# Minibinder mutations against bacterial glutamyl-tRNA amidotransferase

Target sequence: MSLSQRITAELKEAIKAKDATRISCMRMLKADLKNKQVEKGSDLDDREIESVVSSLIRRGQEAAKEFRGGGRTDLAEKEEEEIRIFYEFLPEQLDSAEIEKKVKDIISELSATGTGDLGRVMKAAMAQMAGKVQGKEVNEIARKLLS

Starting binder: SVFEELDEEREEVLRRVLREPDPESRRKTLRKRLRRLARSIARRLGFEISDEEIDDEVDDQIAYVDMSDPAFIQPTIELFFRRILRLAFQRRRR

The predicted pose of the binder on its target:
């Protein structure tokens, strides 16, 4: 079952269960996916869908931070609930130590020696870890290791 | 505070919708009141949102609500409120 098919099925199940939060999450995700599909001109593959999900998570994390900073922990917790739902559509995420290990291995494999090699390292890293990492974190780790 | 005043407006939406005698009246009142709430949030927090964007968000939120079951109405209002606040945080810089 493709990720697209799973999202559609989960919307139907959320409606049957009358789960307002999951309905909202699935509709938000489907709207963003439709916009991306229009931009691309064809159906999205699973990795492209995961990229859209990661963007929703990042925006939700920013909103939760703003709510906590404003003293609205109750609203921040609701954002975090939605974030947990979105993570159900991503593979298990790698932690910083796992990312660093894989980036070190890639640097060694490519014989990369400096920041001039960052592009090659990033291309290989994102190809290997797609959907399991945030690109910003990989970039920070790769820059540190290549400096 | 602005958030306390907005919370009171959110709660008034619920009270007004629950006073309606039937599901169709509840849906009409909910649509109208959520539009008003979104405009109030935009005005008070100083961000731009078009009437079309508000309409799309309202319609998305109420499309799957069973208006014959009041237990769904409050969660829907709370989710809408929070989603508009998310836009405010994304668009604060004008």
């Amino acid at each position: 079952m493709s990720l697209s098919q799973r999202i559609t099925a989960e919307l139907k199940e959320a409606i049957k269960a009358k789960d307002a939060t999951r309905i909202s999450c699935m509709r938000m995700l489907k709207a963003d996916l439709k916009n991306k599909q229009v931009e691309k001109g064809s159906d999205l593959d699973d990795r492209e869908i995961e990229s859209v999900v990661s963007s929703l998570i990042r925006r939700g994390q920013e909103a939760a931070k703003e709510f906590r900073g404003g003293g609205r922990t109750d609203l921040a917790e609701k954002e975090e609930e939605e974030i947990r739902i979105f993570y159900e559509f991503l593979p298990e995420q790698l932690d910083s130590a796992e990312i660093e290990k894989k980036v070190k291995d890639i640097i060694s494999e490519l014989s990369a020696t400096g920041t001039g090699d960052l592009g090659r390292v990033m291309k290989a890293a994102m190809a290997q870890m797609a959907g399991k990492v945030q690109g910003k974190e990989v970039n920070e780790i790769a820059r540190k290791l290549l400096s | 505070s602005v958030f306390e005043e907005l919370d009171e407006e959110r709660e008034e939406v619920l009270r007004r919708v629950l006073r309606e005698p039937d599901p169709e009246s509840r849906r009409k009142t909910l649509r109208k009141r959520l539009r008003r709430l979104a405009r109030s949030i935009a005005r008070r927090l100083g961000f731009e949102i078009s009437d079309e964007e508000i309409d799309d968000e309202v319609d998305d939120q109420i499309a799957y609500v069973d208006m014959s079951d009041p237990a769904f109405i409050q969660p829907t209002i709370e989710l809408f409120f929070r989603r508009i606040l998310r836009l405010a945080f994304q668009r604060r810089r004008r």

All structures and binding changes described here are computed predictions, and none has been checked by measurement.

## P75Y

Predicted affinity for P75Y: a decline from the baseline, which is the starting binder. P75, in binder helix 4, rests against target A20, and tyrosine keeps that contact without adding another. Alanine offers little surface for a large ring to cover, so compact proline may simply fit better, though the contacts do not explain the decline. P75 stays.

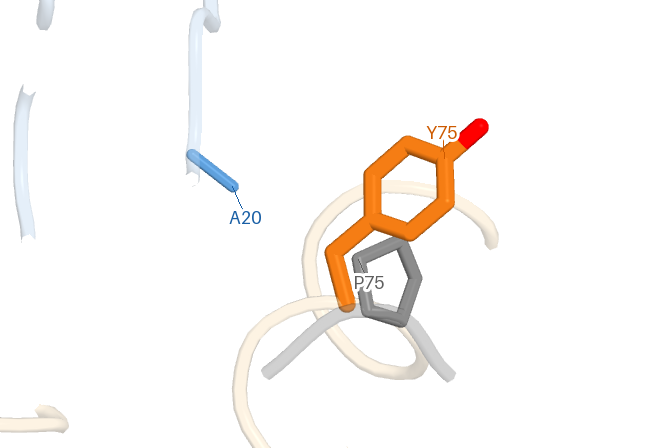
P75Y beside target A20, with the old side chain in gray, the new one in orange and target residues in blue. Each close-up shows one of several predicted models, with close polar atoms joined by dashes; some don't hold up in repeat predictions, and the text doesn't count them.

## R82Y

With R82Y, the binder's predicted affinity for the target falls sharply. R82, in helix 4, lies against target L75 and K78 and forms salt bridges with target E79 and E82. With tyrosine there, the binder has no reliable modelled position on the target. Arginine combines a long stem for packing with a positive tip for acidic partners, and a neutral ring probably cannot do both jobs. R82 is kept.

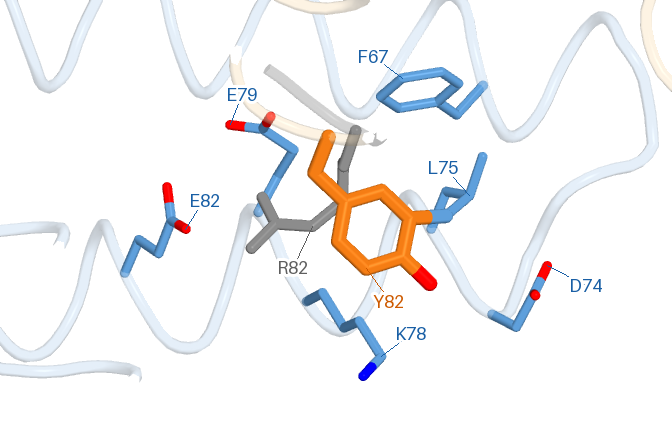
R82Y with target L75, K78, E79 and E82.

## F72W

Predicted binding by the F72W mutant resembles that of the baseline. F72, in binder helix 4, has no consistent contact with the target, whereas the larger tryptophan reaches target K18 and A20. The ring finds room, but touching more of the target brings no evident advantage here. The mutation is not carried forward.

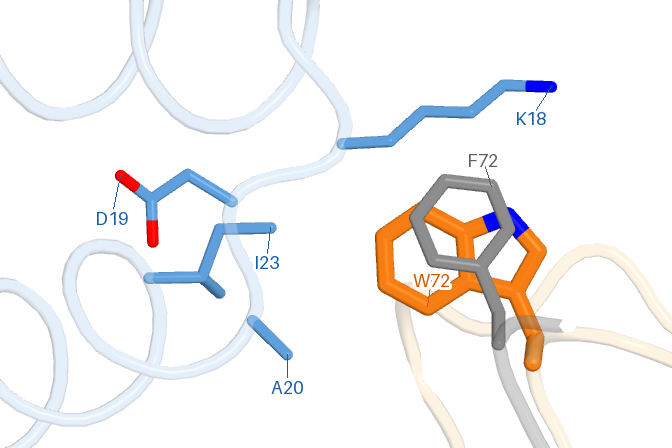
F72W with target K18, D19, A20 and I23.

## R82M and F89W

With R82M and F89W in place, predicted binding drops steeply. In the baseline, R82 pairs with target E79 and E82, while F89, farther along helix 4, sits against target E66 and F67. The double mutant cannot be docked with confidence. Methionine keeps a flexible stem but lacks the charge, and tryptophan adds bulk to an existing aromatic contact. Either could be responsible, and both are dropped.

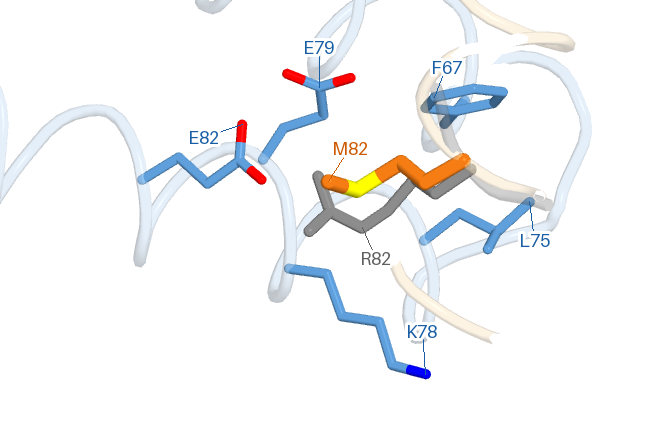
R82M with target F67, L75, K78, E79 and E82.

## Q61E

Where Q61E is made, the binder's predicted affinity is about the same. Q61, in helix 3, makes no lasting contact with the target. Glutamate has nearly the same shape but carries a negative charge, and it forms a salt bridge with target R27. The cost of stripping water from the two charges may offset what the pairing provides. The baseline keeps Q61.

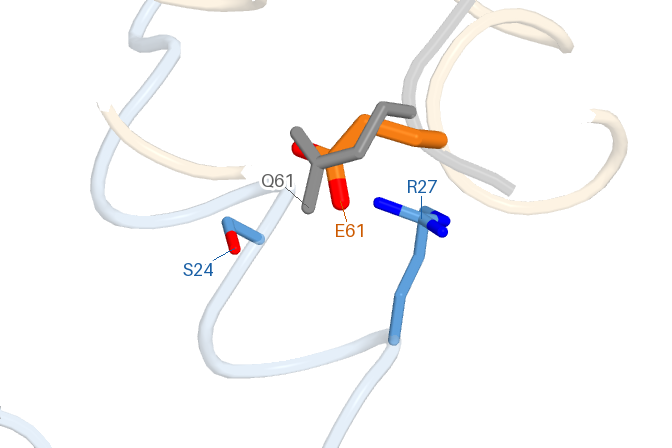
Q61E with target S24 and R27.

## D7E and F89H

Following D7E and F89H, the binder is expected to bind much less tightly. D7, in helix 1, normally forms a salt bridge with R72 in a target loop, and binder F89 lies against target E66 and F67. The mutant's placement is too uncertain to assign new contacts. Glutamate preserves the charge at a longer reach, while histidine replaces a hydrophobic ring with a smaller, polar one. The second change is more drastic chemically, but their effects cannot be separated, and neither is kept.

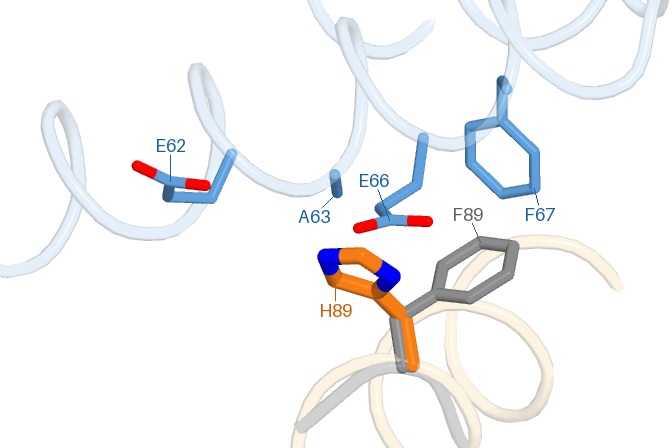
F89H, with the mutant laid onto the earlier design's pose, near target A63, E66 and F67.

## D60N

Predicted affinity for D60N: no real departure from the baseline. D60, in binder helix 3, only grazes target R27, and the neutral asparagine has no persistent contact. The aspartate's charge therefore seems to contribute little in this design. D60 remains.

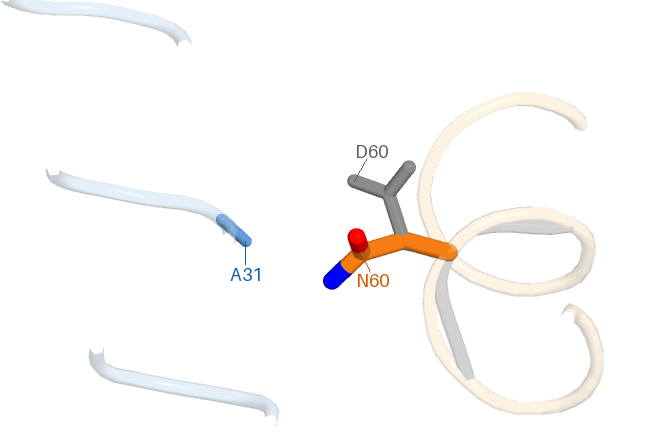
D60N near target A31, with the old binder laid onto the new pose.

## Y64F and R82E

With Y64F and R82E, predicted affinity falls a long way. Y64, in a binder loop, just brushes target R27, and phenylalanine removes only its hydroxyl. R82E reverses the charge facing target E79 and E82, and the model no longer settles on a dependable complex. Repulsion between the glutamates is a plausible cause, in keeping with the result for R82Y, although Y64F is not tested alone. Both mutations are set aside.

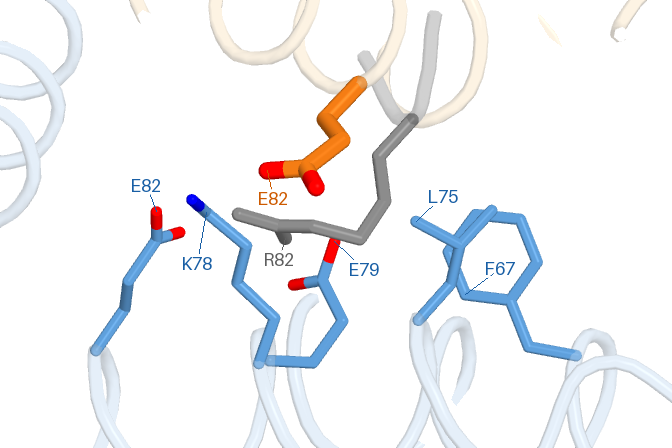
R82E with target L75, K78, E79 and E82.

## R83Q and R86A

Predicted binding by the R83Q and R86A mutant trails the baseline by a wide margin. Both positions are in helix 4, where R83 has no steady partner in this baseline, and R86 leans on target A63 and forms a salt bridge with target E79. The mutant yields no trustworthy bound arrangement. Alanine can supply neither contact, and together the mutations remove two positive charges near an acidic patch, so the loss cannot be assigned to one alone. Both arginines stay.

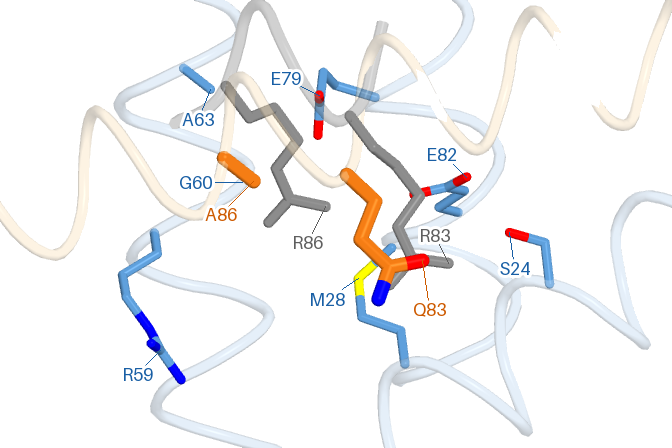
R86A and R83Q with target S24, M28, A63, E79 and E82.

## R82N

With R82N in place, predicted binding falls heavily, and the binder's position on the target becomes uncertain. Asparagine can form hydrogen bonds, but it is short and neutral, a poor substitute for arginine's packing on target L75 and K78 and its pairing with target E79 and E82. Every replacement tried at binder position 82 lacks a positive charge and fares badly, which suggests that the charge matters. R82 is retained.

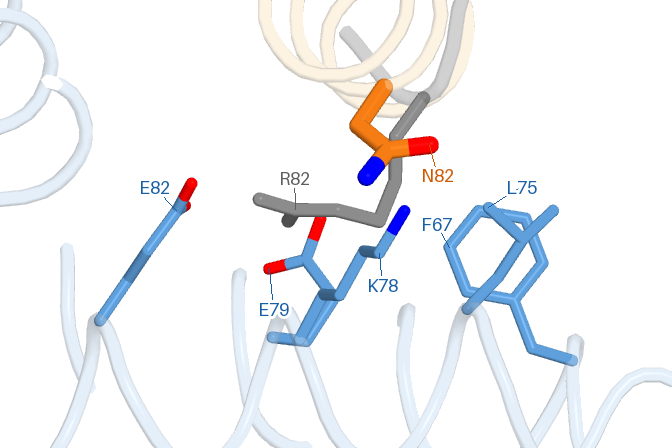
R82N with target L75, K78, E79 and E82.

## F72M and A88G

Where F72M and A88G are made, the binder's predicted affinity climbs. Both lie in helix 4. Methionine settles against target K18, which F72 does not consistently reach, while position 88 has no regular target contact as either alanine or glycine.

A flexible methionine may suit the hydrocarbon stem of lysine. However, tryptophan also reaches K18 without a predicted gain, and A88G could act indirectly through the helix, so the credit belongs to the pair. This mutant becomes the baseline.

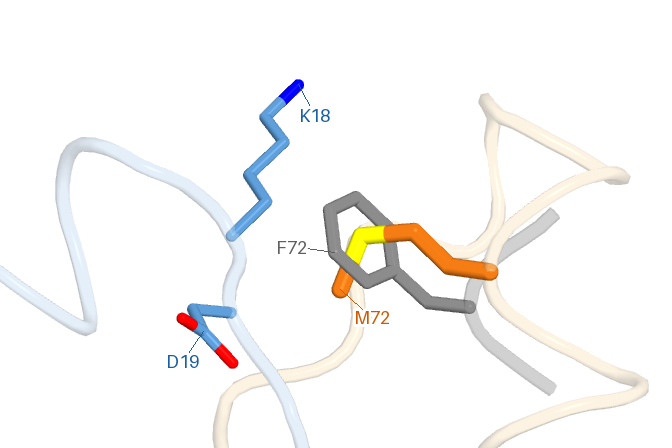
F72M with target K18 and D19.

## R83N

Following R83N, the binder is expected to hold the target far less tightly. In the current baseline, R83 in helix 4 hydrogen-bonds to target S24 and lies against target M28. The shorter asparagine only skims both. Nearby contacts also shift: binder R86 loses its packing on target A63, binder F89 picks up that residue, and binder Q90 gains packing and a hydrogen bond with target R59. These additions evidently do not make up for the change, suggesting that arginine's reach, and perhaps its charge, helps seat the helix. R83 stays.

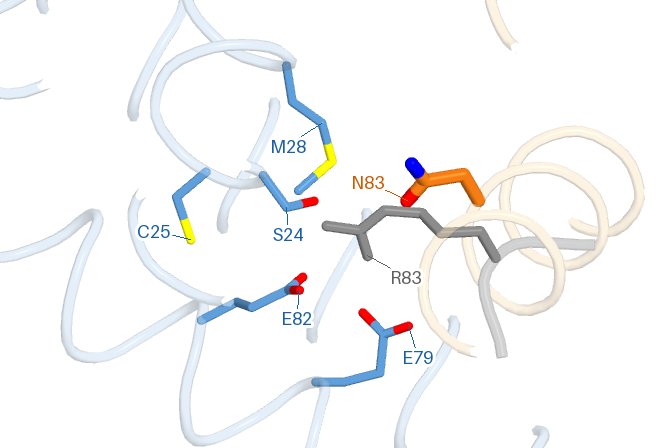
R83N with target S24, M28, E79 and E82.

## F89R

Predicted affinity for F89R: a large decline from the baseline. The helix 4 phenylalanine covers target E66 and F67, and with arginine no convincing complex emerges, even though E66 is a possible charge partner. Tryptophan and histidine also fare badly here, albeit alongside other mutations. The site appears to prefer a nonpolar ring of about phenylalanine's size, and F89 is kept.

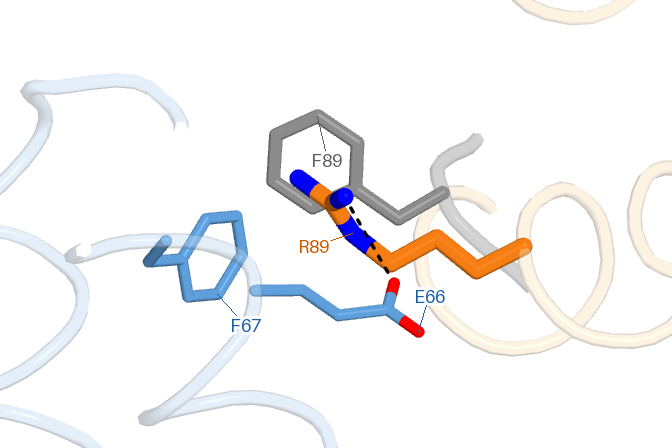
F89R with target E66 and F67.

## Q61E

With Q61E, now added to F72M and A88G, predicted affinity rises. Q61 in helix 3 makes only glancing contact with target S24, whereas glutamate forms a hydrogen bond to it. A carboxylate is a strong acceptor for a serine hydroxyl, which may account for the gain. The same mutation makes little difference in the starting binder, so its value appears to depend on the rest of the design. E61 joins the baseline.

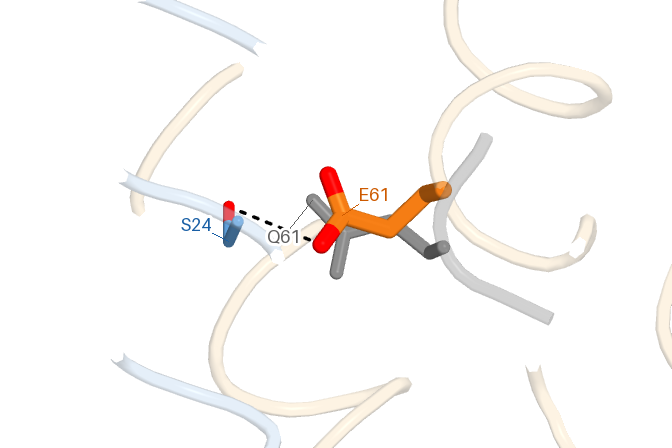
Q61E with target S24.

## Q90Y

Predicted binding by the Q90Y mutant is much like that of the baseline. Q90, late in helix 4, has only a marginal contact with target R59. A tyrosine ring can stack against arginine, but this one finds no stable partner. The position seems peripheral, and Q90 remains.

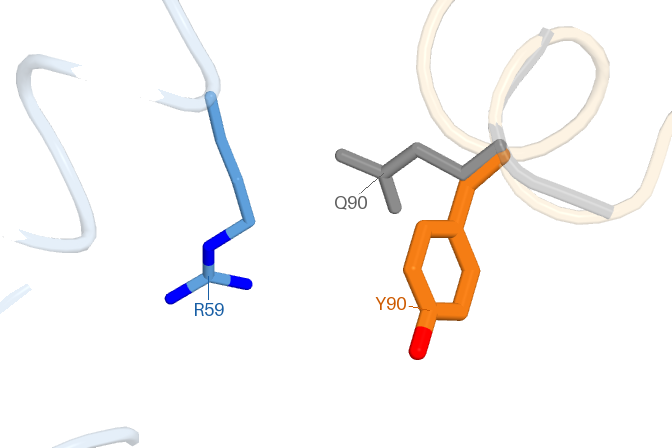
Q90Y with target R59.

## R93V

With R93V in place, predicted binding stays level. R93, at the end of helix 4, lies against target E66 and forms a salt bridge with it. Valine loses both interactions, but the neighboring binder R92 takes over the salt bridge, which probably cushions the change. The baseline keeps R93.

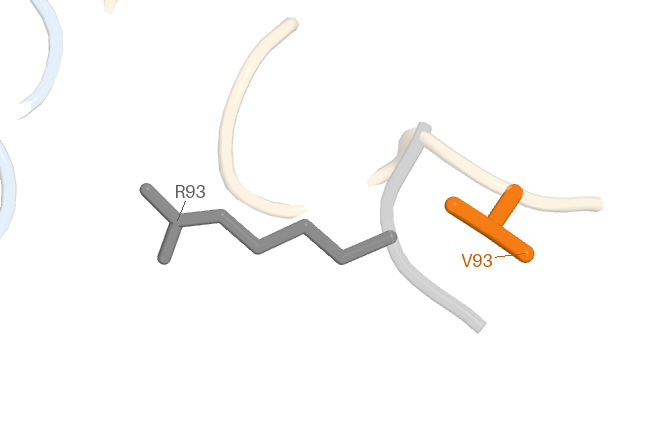
R93V, with the old binder laid onto the new pose and no target residue close enough to be drawn.

## L79I

Where L79I is made, the binder's predicted affinity climbs. L79, in helix 4, rests on target A20 and S24. Isoleucine keeps those contacts and also meets target T21. The two side chains are equal in size, but isoleucine branches closer to the backbone, which may fit this surface of small residues more snugly. I79 is carried forward.

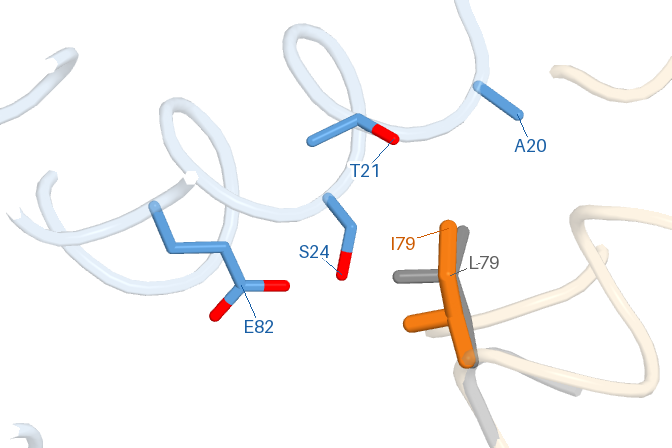
L79I with target A20, T21 and S24.

## The resulting design

The best design carries Q61E, F72M, L79I and A88G. It is predicted to bind far better than the starting binder, and its interface is modelled with confidence.

Final binder: SVFEELDEEREEVLRRVLREPDPESRRKTLRKRLRRLARSIARRLGFEISDEEIDDEVDDEIAYVDMSDPAMIQPTIEIFFRRILRLGFQRRRR

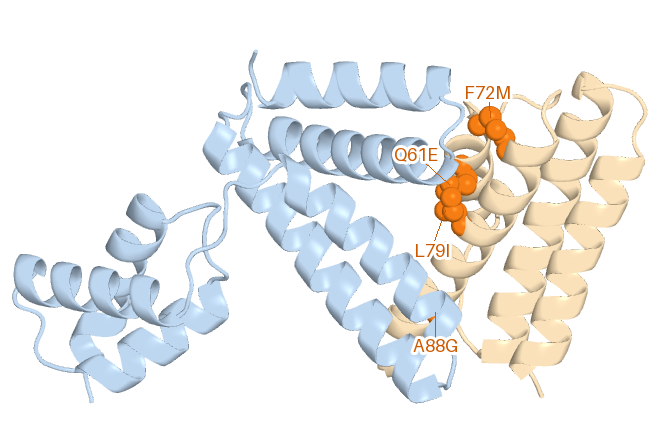
The final complex, with the target in pale blue, the binder in pale orange and side chains that differ from the start as orange spheres.

## What the predictions favor

Binder helix 4 carries the core of the interface. The predictions favor long, positive side chains facing target E79 and E82: R82 pairs with both, R86 with E79, and R83, in the final design, with E82 while also contacting target S24 and M28. The evidence is direct for R82 and R83, whereas R86 is changed only in a double mutant. Alongside them, binder L85 and F89 provide nonpolar cover for target F67.

Around target A20, T21 and S24, fit seems to count for more than bulk, favoring binder P75 and I79. Methionine at binder position 72, against target K18, is favored in combination with G88. Binder E61 supplies an acceptor for target S24 and, in the final design, a salt bridge to target R27. At the edges, binder D66 and D69 pair with target K18, and binder D7 with target R72, though these contacts are not tested individually.

The predictions argue against neutral or acidic residues at binder position 82, a short neutral residue at 83, arginine in place of F89 and tyrosine at 75. The substitutions tried at binder positions 60, 90 and 93 are tolerated but offer no predicted gain.